# Fitting a nanobody to the strands of a PadR-family domain

A surface made mostly of β-strands poses an awkward chemical problem. Its exposed backbone groups need hydrogen-bond partners if they are to give up water, while its side chains, large and small, make an uneven surface to cover. Here that surface belonged to the N-terminal domain of a PadR-family transcription regulator, and the binder was a nanobody. Nothing was measured in the laboratory: the structures were computed, and every effect was judged from a prediction of the interface.

Target sequence: MISADAIRGYIDLIVLSLLKRQPSYAYDLAKTITEVSDGEYTIKQTTLYTALKRLESAGLAASYAGVSDSGKSRTYYRLTSEGTAHLAAKVSEWEDTKTLIDRFAKGAH

Starting nanobody: QVQLQESGGGLVQAGSSLRLACAATGSILSFDAMGWYRQAPGKQRGMVAIILSDGVTNYADSVKGRFTISRDNAKNTVYLQMNSLKPEDTATYYCHASRRVSGSPSGAIEQYWGQGTQVTVSS

Modelled complex:
Amino acid sequence: MISADAIRGYIDLIVLSLLKRQPSYAYDLAKTITEVSDGEYTIKQTTLYTALKRLESAGLAASYAGVSDSGKSRTYYRLTSEGTAHLAAKVSEWEDTKTLIDRFAKGAH
Amino acid sequence: QVQLQESGGGLVQAGSSLRLACAATGSILSFDAMGWYRQAPGKQRGMVAIILSDGVTNYADSVKGRFTISRDNAKNTVYLQMNSLKPEDTATYYCHASRRVSGSPSGAIEQYWGQGTQVTVSS
Repeated sequence: MISADAIRGYIDLIVLSLLKRQPSYAYDLAKTITEVSDGEYTIKQTTLYTALKRLESAGLAASYAGVSDSGKSRTYYRLTSEGTAHLAAKVSEWEDTKTLIDRFAKGAH
Repeated sequence: QVQLQESGGGLVQAGSSLRLACAATGSILSFDAMGWYRQAPGKQRGMVAIILSDGVTNYADSVKGRFTISRDNAKNTVYLQMNSLKPEDTATYYCHASRRVSGSPSGAIEQYWGQGTQVTVSS
């Protein structure tokens, strides 16, 4: 079970990573997060909307009106060029952090 | 009101190329997104390619590397260059344009569809 505190600092990375795969709307993003995490993390609706608004305000994501496979109008979010660069930096930072923490956690079998 | 008119469809052999065009009666810079959707018999309409107001593009996985969306702002026209066509690309192709009325995520959405152009790829 993953704690909300442990994942709090990575919500932007998670959302941007999914937007890198394809533009998405909020409902689909929430569903995909649950699926990719194998049910270990289900993001709260308010948390997801807050993250999307923050990413858009920062210029890392942009919204547009699109059409879902069912023909329904949806607010889609997509990665901007700034968002792509930001995601790459955050992934690199995560890899460095993981490497550091692993040195201390190594052998805790 | 904005009208979209597609052209460039036809019957071609596998491996051939086609270029679709979608002419708009107004400025295409006013749209948040324009693009192409396709619908084959018995299937739901699906995204093929979109181009956003800042020029960023997105493609369905099935067409990446073969199809290219572009626009000519002076002619208010969006193009879909379709290379290396396969029988599974056979569908009616629809031009779509959308925008938020107020320019905000919470604003009302306006959408426009063309009538569609048939693309048939024989094996």

Numbering runs sequentially along each chain and follows no antibody scheme. All mutations were in the nanobody, each variant being compared with the parent sequence, the best design up to that point.

In the starting model, the nanobody's Ala33, Ile50 and Leu52 gathered around the target's Tyr64, and its Asp54 paired with the target's Arg78. CDR3 met the target's Ala65 and Ser73, while framework residues Tyr37 and Trp113 lay against the target's Val67.

## The CDRs along the target's strands

Val56Ala, in CDR2, left predicted binding about the same. Neither side chain made a persistent contact with the target, so removing two methyl groups apparently cost little. The parent sequence was kept.

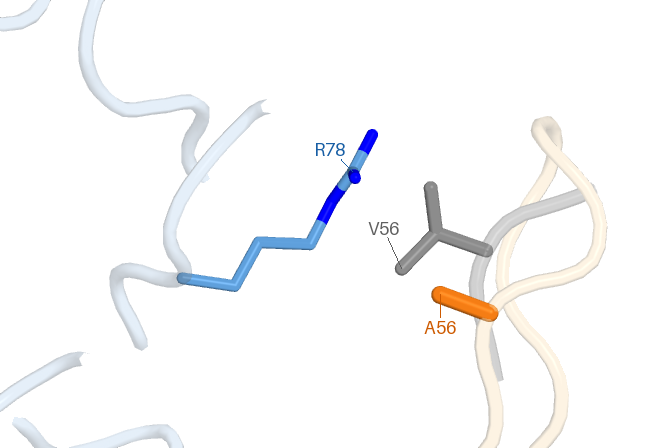
Val56Ala near the target's Arg78, with the old side chain gray, the new one orange and target residues blue. Only one of the repeated predictions is pictured each time, with dashes for its possible hydrogen bonds; a bond that most other predictions lack is treated as absent in the text.

Ala33Leu in CDR1, together with Ser98Gly in CDR3, brought a large predicted loss, and the variant could not be placed reliably. Ala33 had touched the target's Tyr64, and Ser98 had hydrogen-bonded to the backbone of the target's Ala65. Leucine may have crowded the ring, or glycine loosened the loop; the pair could not separate these explanations.

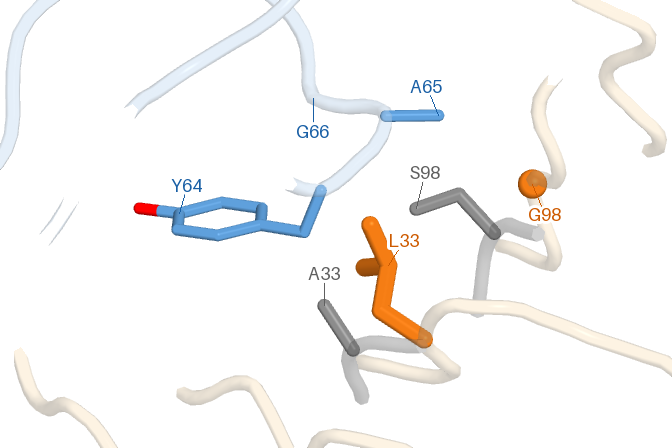
Ala33Leu and Ser98Gly with the target's Tyr64, Ala65 and Gly66.

With Arg99Tyr, the modelled interface was essentially unchanged. This CDR3 position had no regular partner on the target before or after, which probably explained its indifference to exchanging a charge for a ring. Arginine stayed.

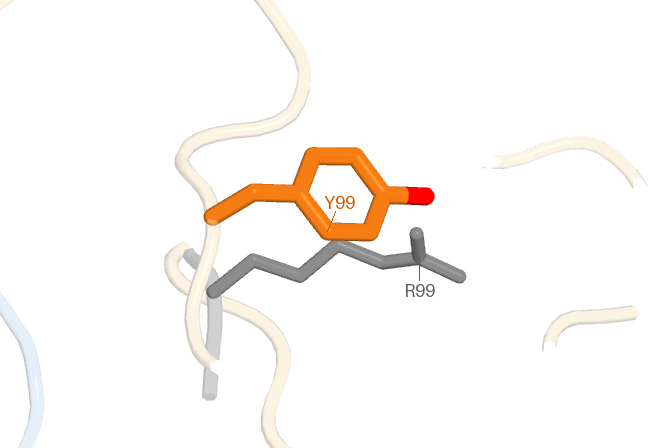
Arg99Tyr, with no target residue near enough to be drawn.

The variant carrying Asp32Phe and Ser98Ile was predicted to bind far worse, with no dependable binding mode. Asp32, in CDR1, had only grazed the target's Tyr64, while Ser98 sat directly against its Ala65. Both replacements were bulky and nonpolar, plausibly a poor match for exposed backbone.

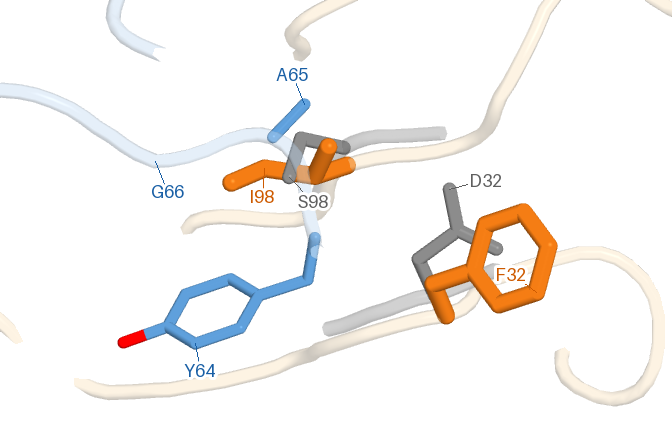
Asp32Phe and Ser98Ile laid onto the parent's pose, with the target's Tyr64, Ala65 and Gly66.

When Asp54Ser was combined with Ile109Ser, the modelled interface deteriorated sharply and the docking became uncertain. CDR2 gave up the carboxylate that paired with the target's Arg78, and CDR3 the hydrocarbon that covered the target's Ala65. Either change could have been responsible.

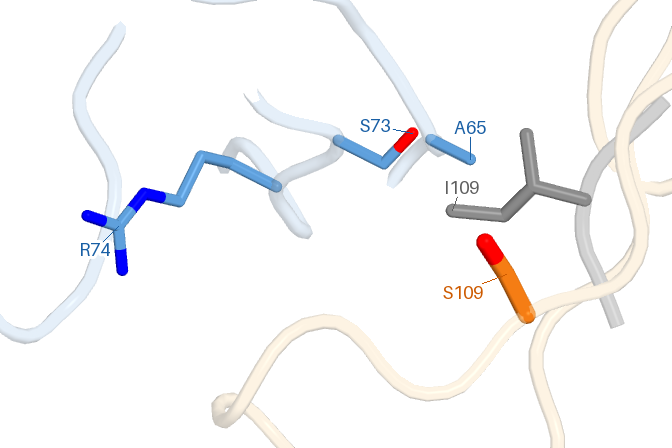
Ile109Ser with the target's Ala65, Ser73 and Arg74.

Arg100His gave a predicted gain and became the parent sequence. The arginine in CDR3 had made no lasting contact, whereas histidine nestled against the target's Tyr64, Ala65 and Thr75 and hydrogen-bonded to that threonine. A compact, polar ring seemed to suit the space. The nanobody's Asp32 also gained a hydrogen bond to the target's Ala65 backbone, and its Ile109 reached the target's Ser73.

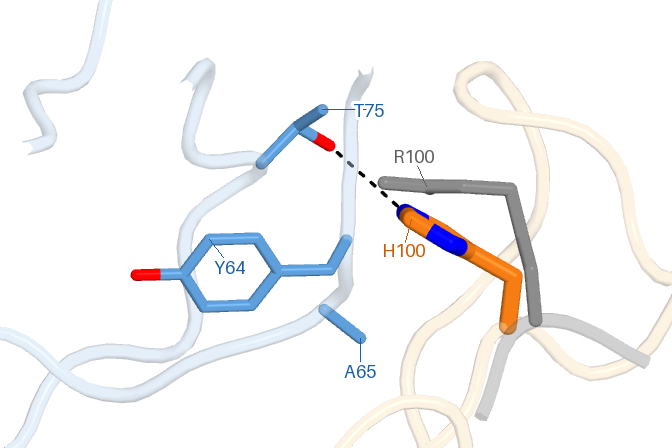
Arg100His with the target's Tyr64, Ala65 and Thr75.

Ile50Arg with Ser98Glu produced a large predicted loss and no trustworthy model of the complex. Ile50, in CDR2, had offered a nonpolar surface to the target's Tyr64, and Ser98 a small hydroxyl to its Ala65. Long, charged side chains would probably have been hard to bury at either spot.

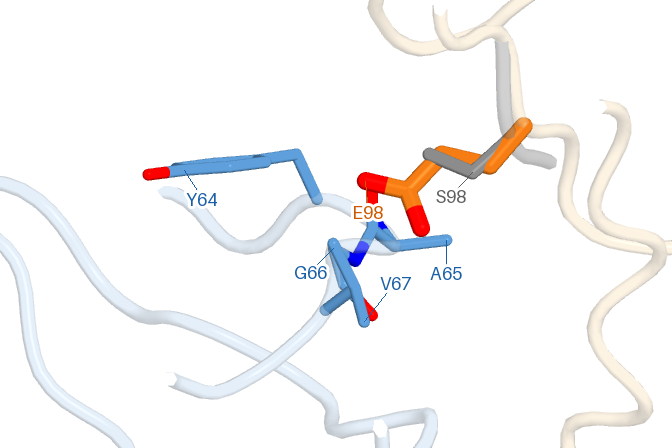
Ser98Glu laid onto the parent's pose, with the target's Tyr64, Ala65, Gly66 and Val67.

His100Tyr was predicted to bind much worse, and the nanobody no longer settled convincingly on the target. Tyrosine is also a polar ring, but it is longer and carries its hydrogen-bonding group farther out. Histidine's fit against the target's Thr75 therefore seemed to depend on its size and geometry.

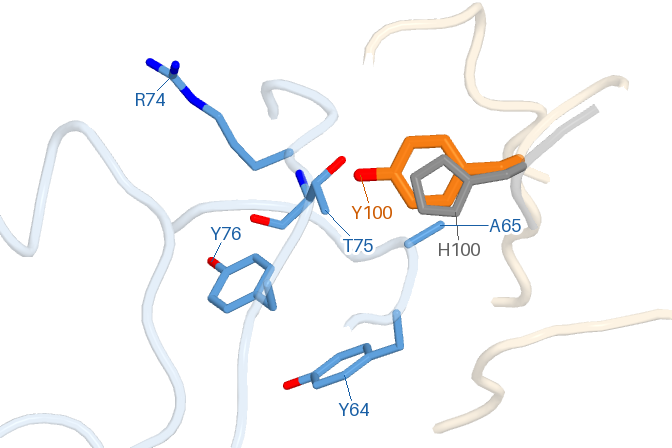
His100Tyr laid onto the parent's pose, with the target's Tyr64, Ala65, Arg74, Thr75 and Tyr76.

## The far side of CDR3

Pro105Trp and Ile109Val together made for a predicted loss. Proline had rested on the target's Ser63, its backbone hydrogen-bonded to the target's Thr75; tryptophan kept neither contact. Valine still touched the target's Ala65 but no longer its Ser73 or Arg74. The nanobody shifted, gaining a hydrogen bond from Tyr37 to the target's Val67 backbone while losing the one from Asp32 to the target's Ala65. Proline's rigidity may have been holding the loop in place.

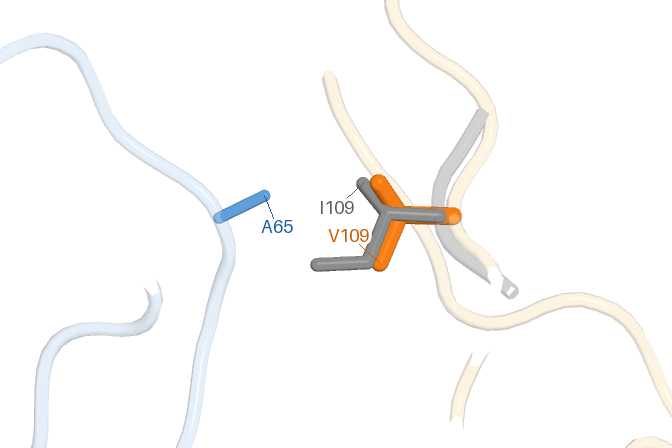
Ile109Val with the target's Ala65, the old binder laid onto the new pose.

For Ile109Asn, predicted binding hardly changed. Asparagine likewise kept only the target's Ala65, and the nanobody shifted. Its Asp32 came away, but its Tyr37 and Gln44 found hydrogen bonds to the target backbone at Val67 and Ser70, respectively, perhaps in compensation. Isoleucine was retained, though its replaceability hinted that Pro105Trp had been the costlier half of the previous pair.

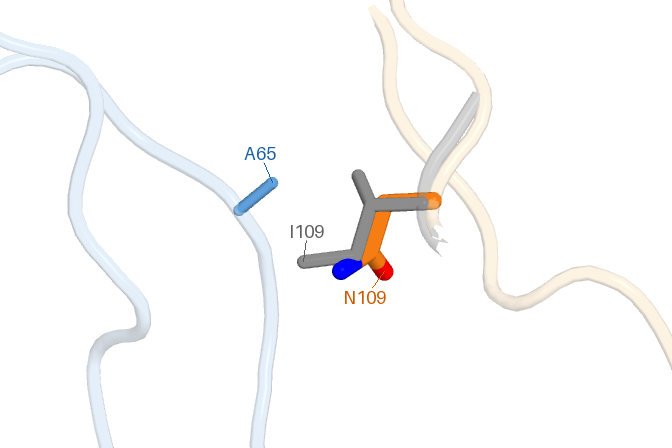
Ile109Asn with the target's Ala65, the old binder laid onto the new pose.

## Around the target's Tyr64 and Arg78

The modelled interface deteriorated with Ile50Phe. Phenylalanine met the target's Tyr64 just as isoleucine had, so the contacts alone did not explain the result. The flat ring may simply have fitted less well than a branched aliphatic chain.

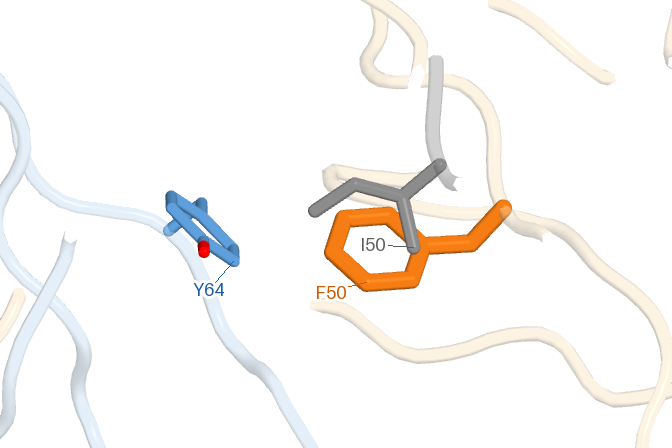
Ile50Phe with the target's Tyr64.

Asp54Met caused a large predicted loss, leaving the complex without a credible arrangement. Neutral methionine could not replace the salt bridge to the target's Arg78. Because this mutation stood alone, it argued that the acid mattered, and that losing it could also have accounted for the earlier Asp54Ser pair.

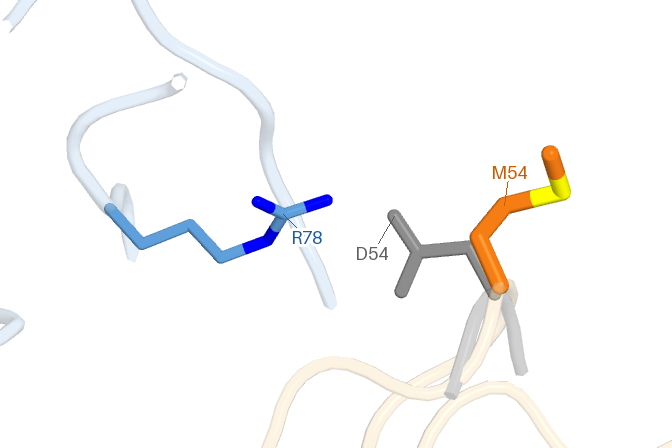
Asp54Met laid onto the parent's pose, with the target's Arg78.

The Ala33Trp variant was predicted to bind far worse and could not be docked with any certainty. Alanine's methyl group already reached the target's Tyr64, so there was probably no room for an indole. The earlier pair containing Ala33Leu was consistent with the same size limit.

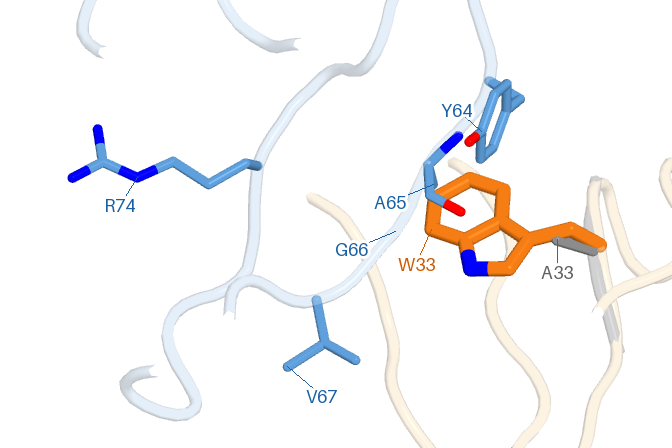
Ala33Trp laid onto the parent's pose, with the target's Tyr64, Ala65, Gly66, Val67 and Arg74.

With Asp32Glu and Ser98Ala, the modelled interface improved, and both entered the parent sequence. Glutamate kept the contact with the target's Tyr64 and the hydrogen bond to its Ala65 backbone, though it no longer leaned on that alanine. Ala98 still touched the target's Ala65 but lacked serine's hydrogen bond, and the nanobody's Gln111 lost its bond to the target's Ser73.

These contacts did not explain the gain, and neither mutation could be credited alone. The serine hydroxyl was nevertheless dispensable here, suggesting that position 98 mainly needed a small side chain, though perhaps more than glycine offered.

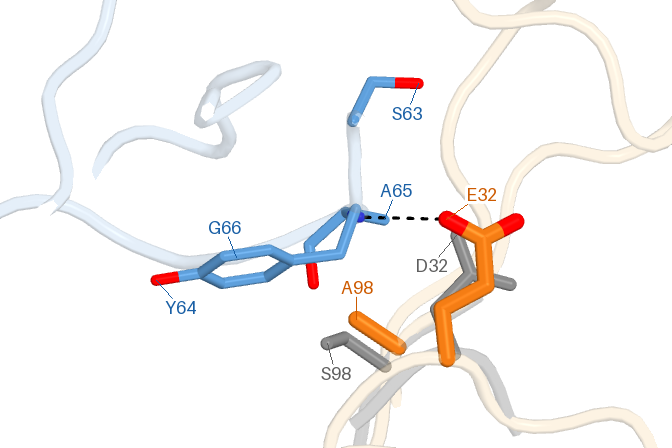
Asp32Glu and Ser98Ala with the target's Ser63, Tyr64, Ala65 and Gly66.

Asn58Tyr, in CDR2, was predicted to bind better and was carried forward. Asparagine had touched the target's Pro23 in the starting model but by now had no consistent partner. Tyrosine reached both Pro23 and Arg78 on the target. Aromatic rings lie well against proline and arginine, which probably underlay the gain.

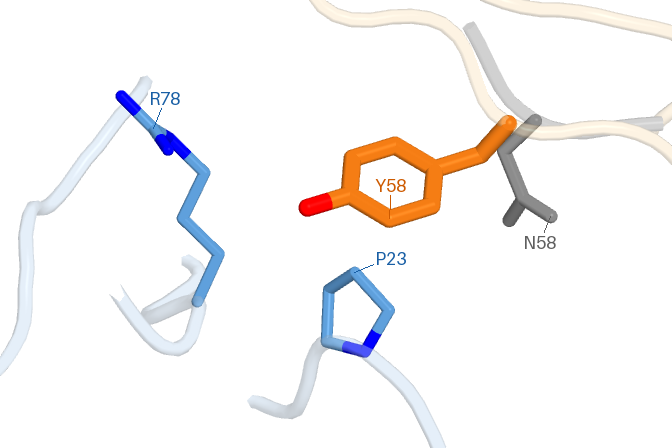
Asn58Tyr with the target's Pro23 and Arg78.

Combining Glu32Phe with Leu52Val gave a large predicted loss, and the nanobody's placement became unreliable. Phenylalanine could not supply the side-chain hydrogen bond to the target's Ala65 backbone, and valine shortened a CDR2 residue that had spanned the target's Tyr64 and Arg78. Both variants containing Phe32 had fared badly, but each carried a second mutation.

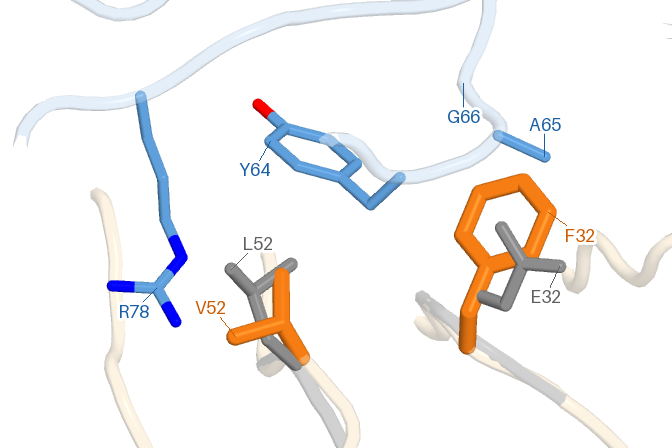
Glu32Phe and Leu52Val laid onto the parent's pose, with the target's Tyr64, Ala65, Gly66 and Arg78.

Tyr58Asp, accompanied by Ser106Tyr, was predicted to bind worse. Aspartate lost the ring's contacts with the target's Pro23 and Arg78 and formed no salt bridge in return. In CDR3, where Ser106 had been out of contact, tyrosine merely brushed the target's Tyr49 and Lys53. Removing the ring at position 58 was the likelier cause.

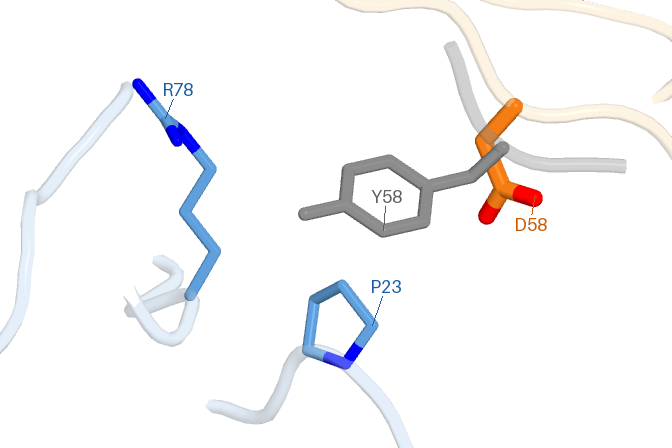
Tyr58Asp with the target's Pro23 and Arg78.

With Leu52Trp and Pro105Tyr, the modelled interface deteriorated greatly. Tryptophan kept the target's Tyr64 and Arg78 and added its Pro23, but may have displaced its own neighbours: Ile50 left the target's Tyr64, and Tyr58 left the target's Arg78. Tyr105 lost proline's contacts with the target's Ser63 and Thr75. New contacts elsewhere, including the nanobody's Val56 with the target's Arg78, did not compensate.

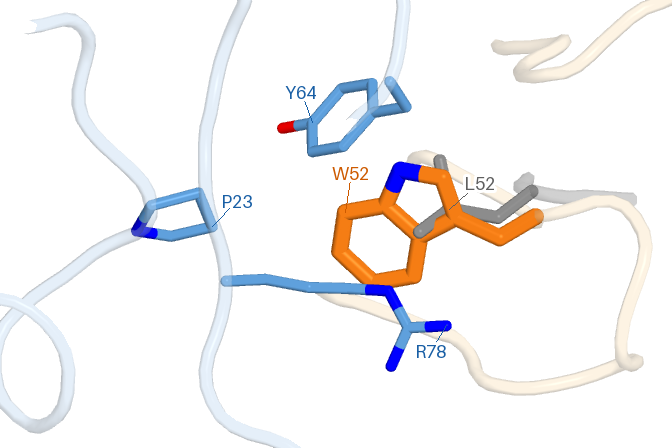
Leu52Trp with the target's Pro23, Tyr64 and Arg78.

## The interface as a whole

The best design carried Asp32Glu, Asn58Tyr, Ser98Ala and Arg100His. It was predicted to bind far better than the starting nanobody, with a confidently modelled interface.

Final nanobody: QVQLQESGGGLVQAGSSLRLACAATGSILSFEAMGWYRQAPGKQRGMVAIILSDGVTYYADSVKGRFTISRDNAKNTVYLQMNSLKPEDTATYYCHAARHVSGSPSGAIEQYWGQGTQVTVSS

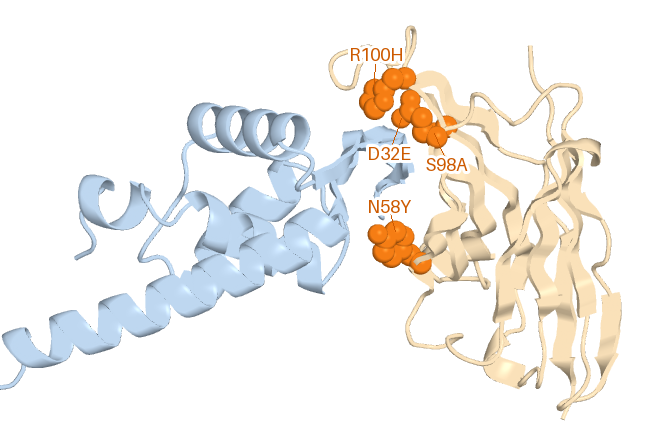
The final complex, with the target pale blue, the nanobody pale orange and the side chains that differ from the start as orange spheres.

The predictions favored a close fit around the target's Tyr64 and Ala65: alanine at nanobody positions 33 and 98, aliphatic Ile50 and Leu52, and an acid at 32 able to hydrogen-bond to the backbone. The target's Arg78 was best served by Asp54 for its charge and by Tyr58, whose ring also covered the target's Pro23. Its Thr75 was met by the compact His100 and the backbone of Pro105. Framework residues Tyr37 and Trp113 stayed against the target's Val67, although their importance was never tested.

Nanobody positions 56, 99 and 109 each tolerated a substitution. Single mutations argued against larger aromatics at 33, 50 and 100, and against removing the acid at 54. Less certainly, because the evidence came from pairs, the predictions also disfavored phenylalanine at 32, resizing Leu52, glycine or bulk at 98, and aromatics in place of Pro105.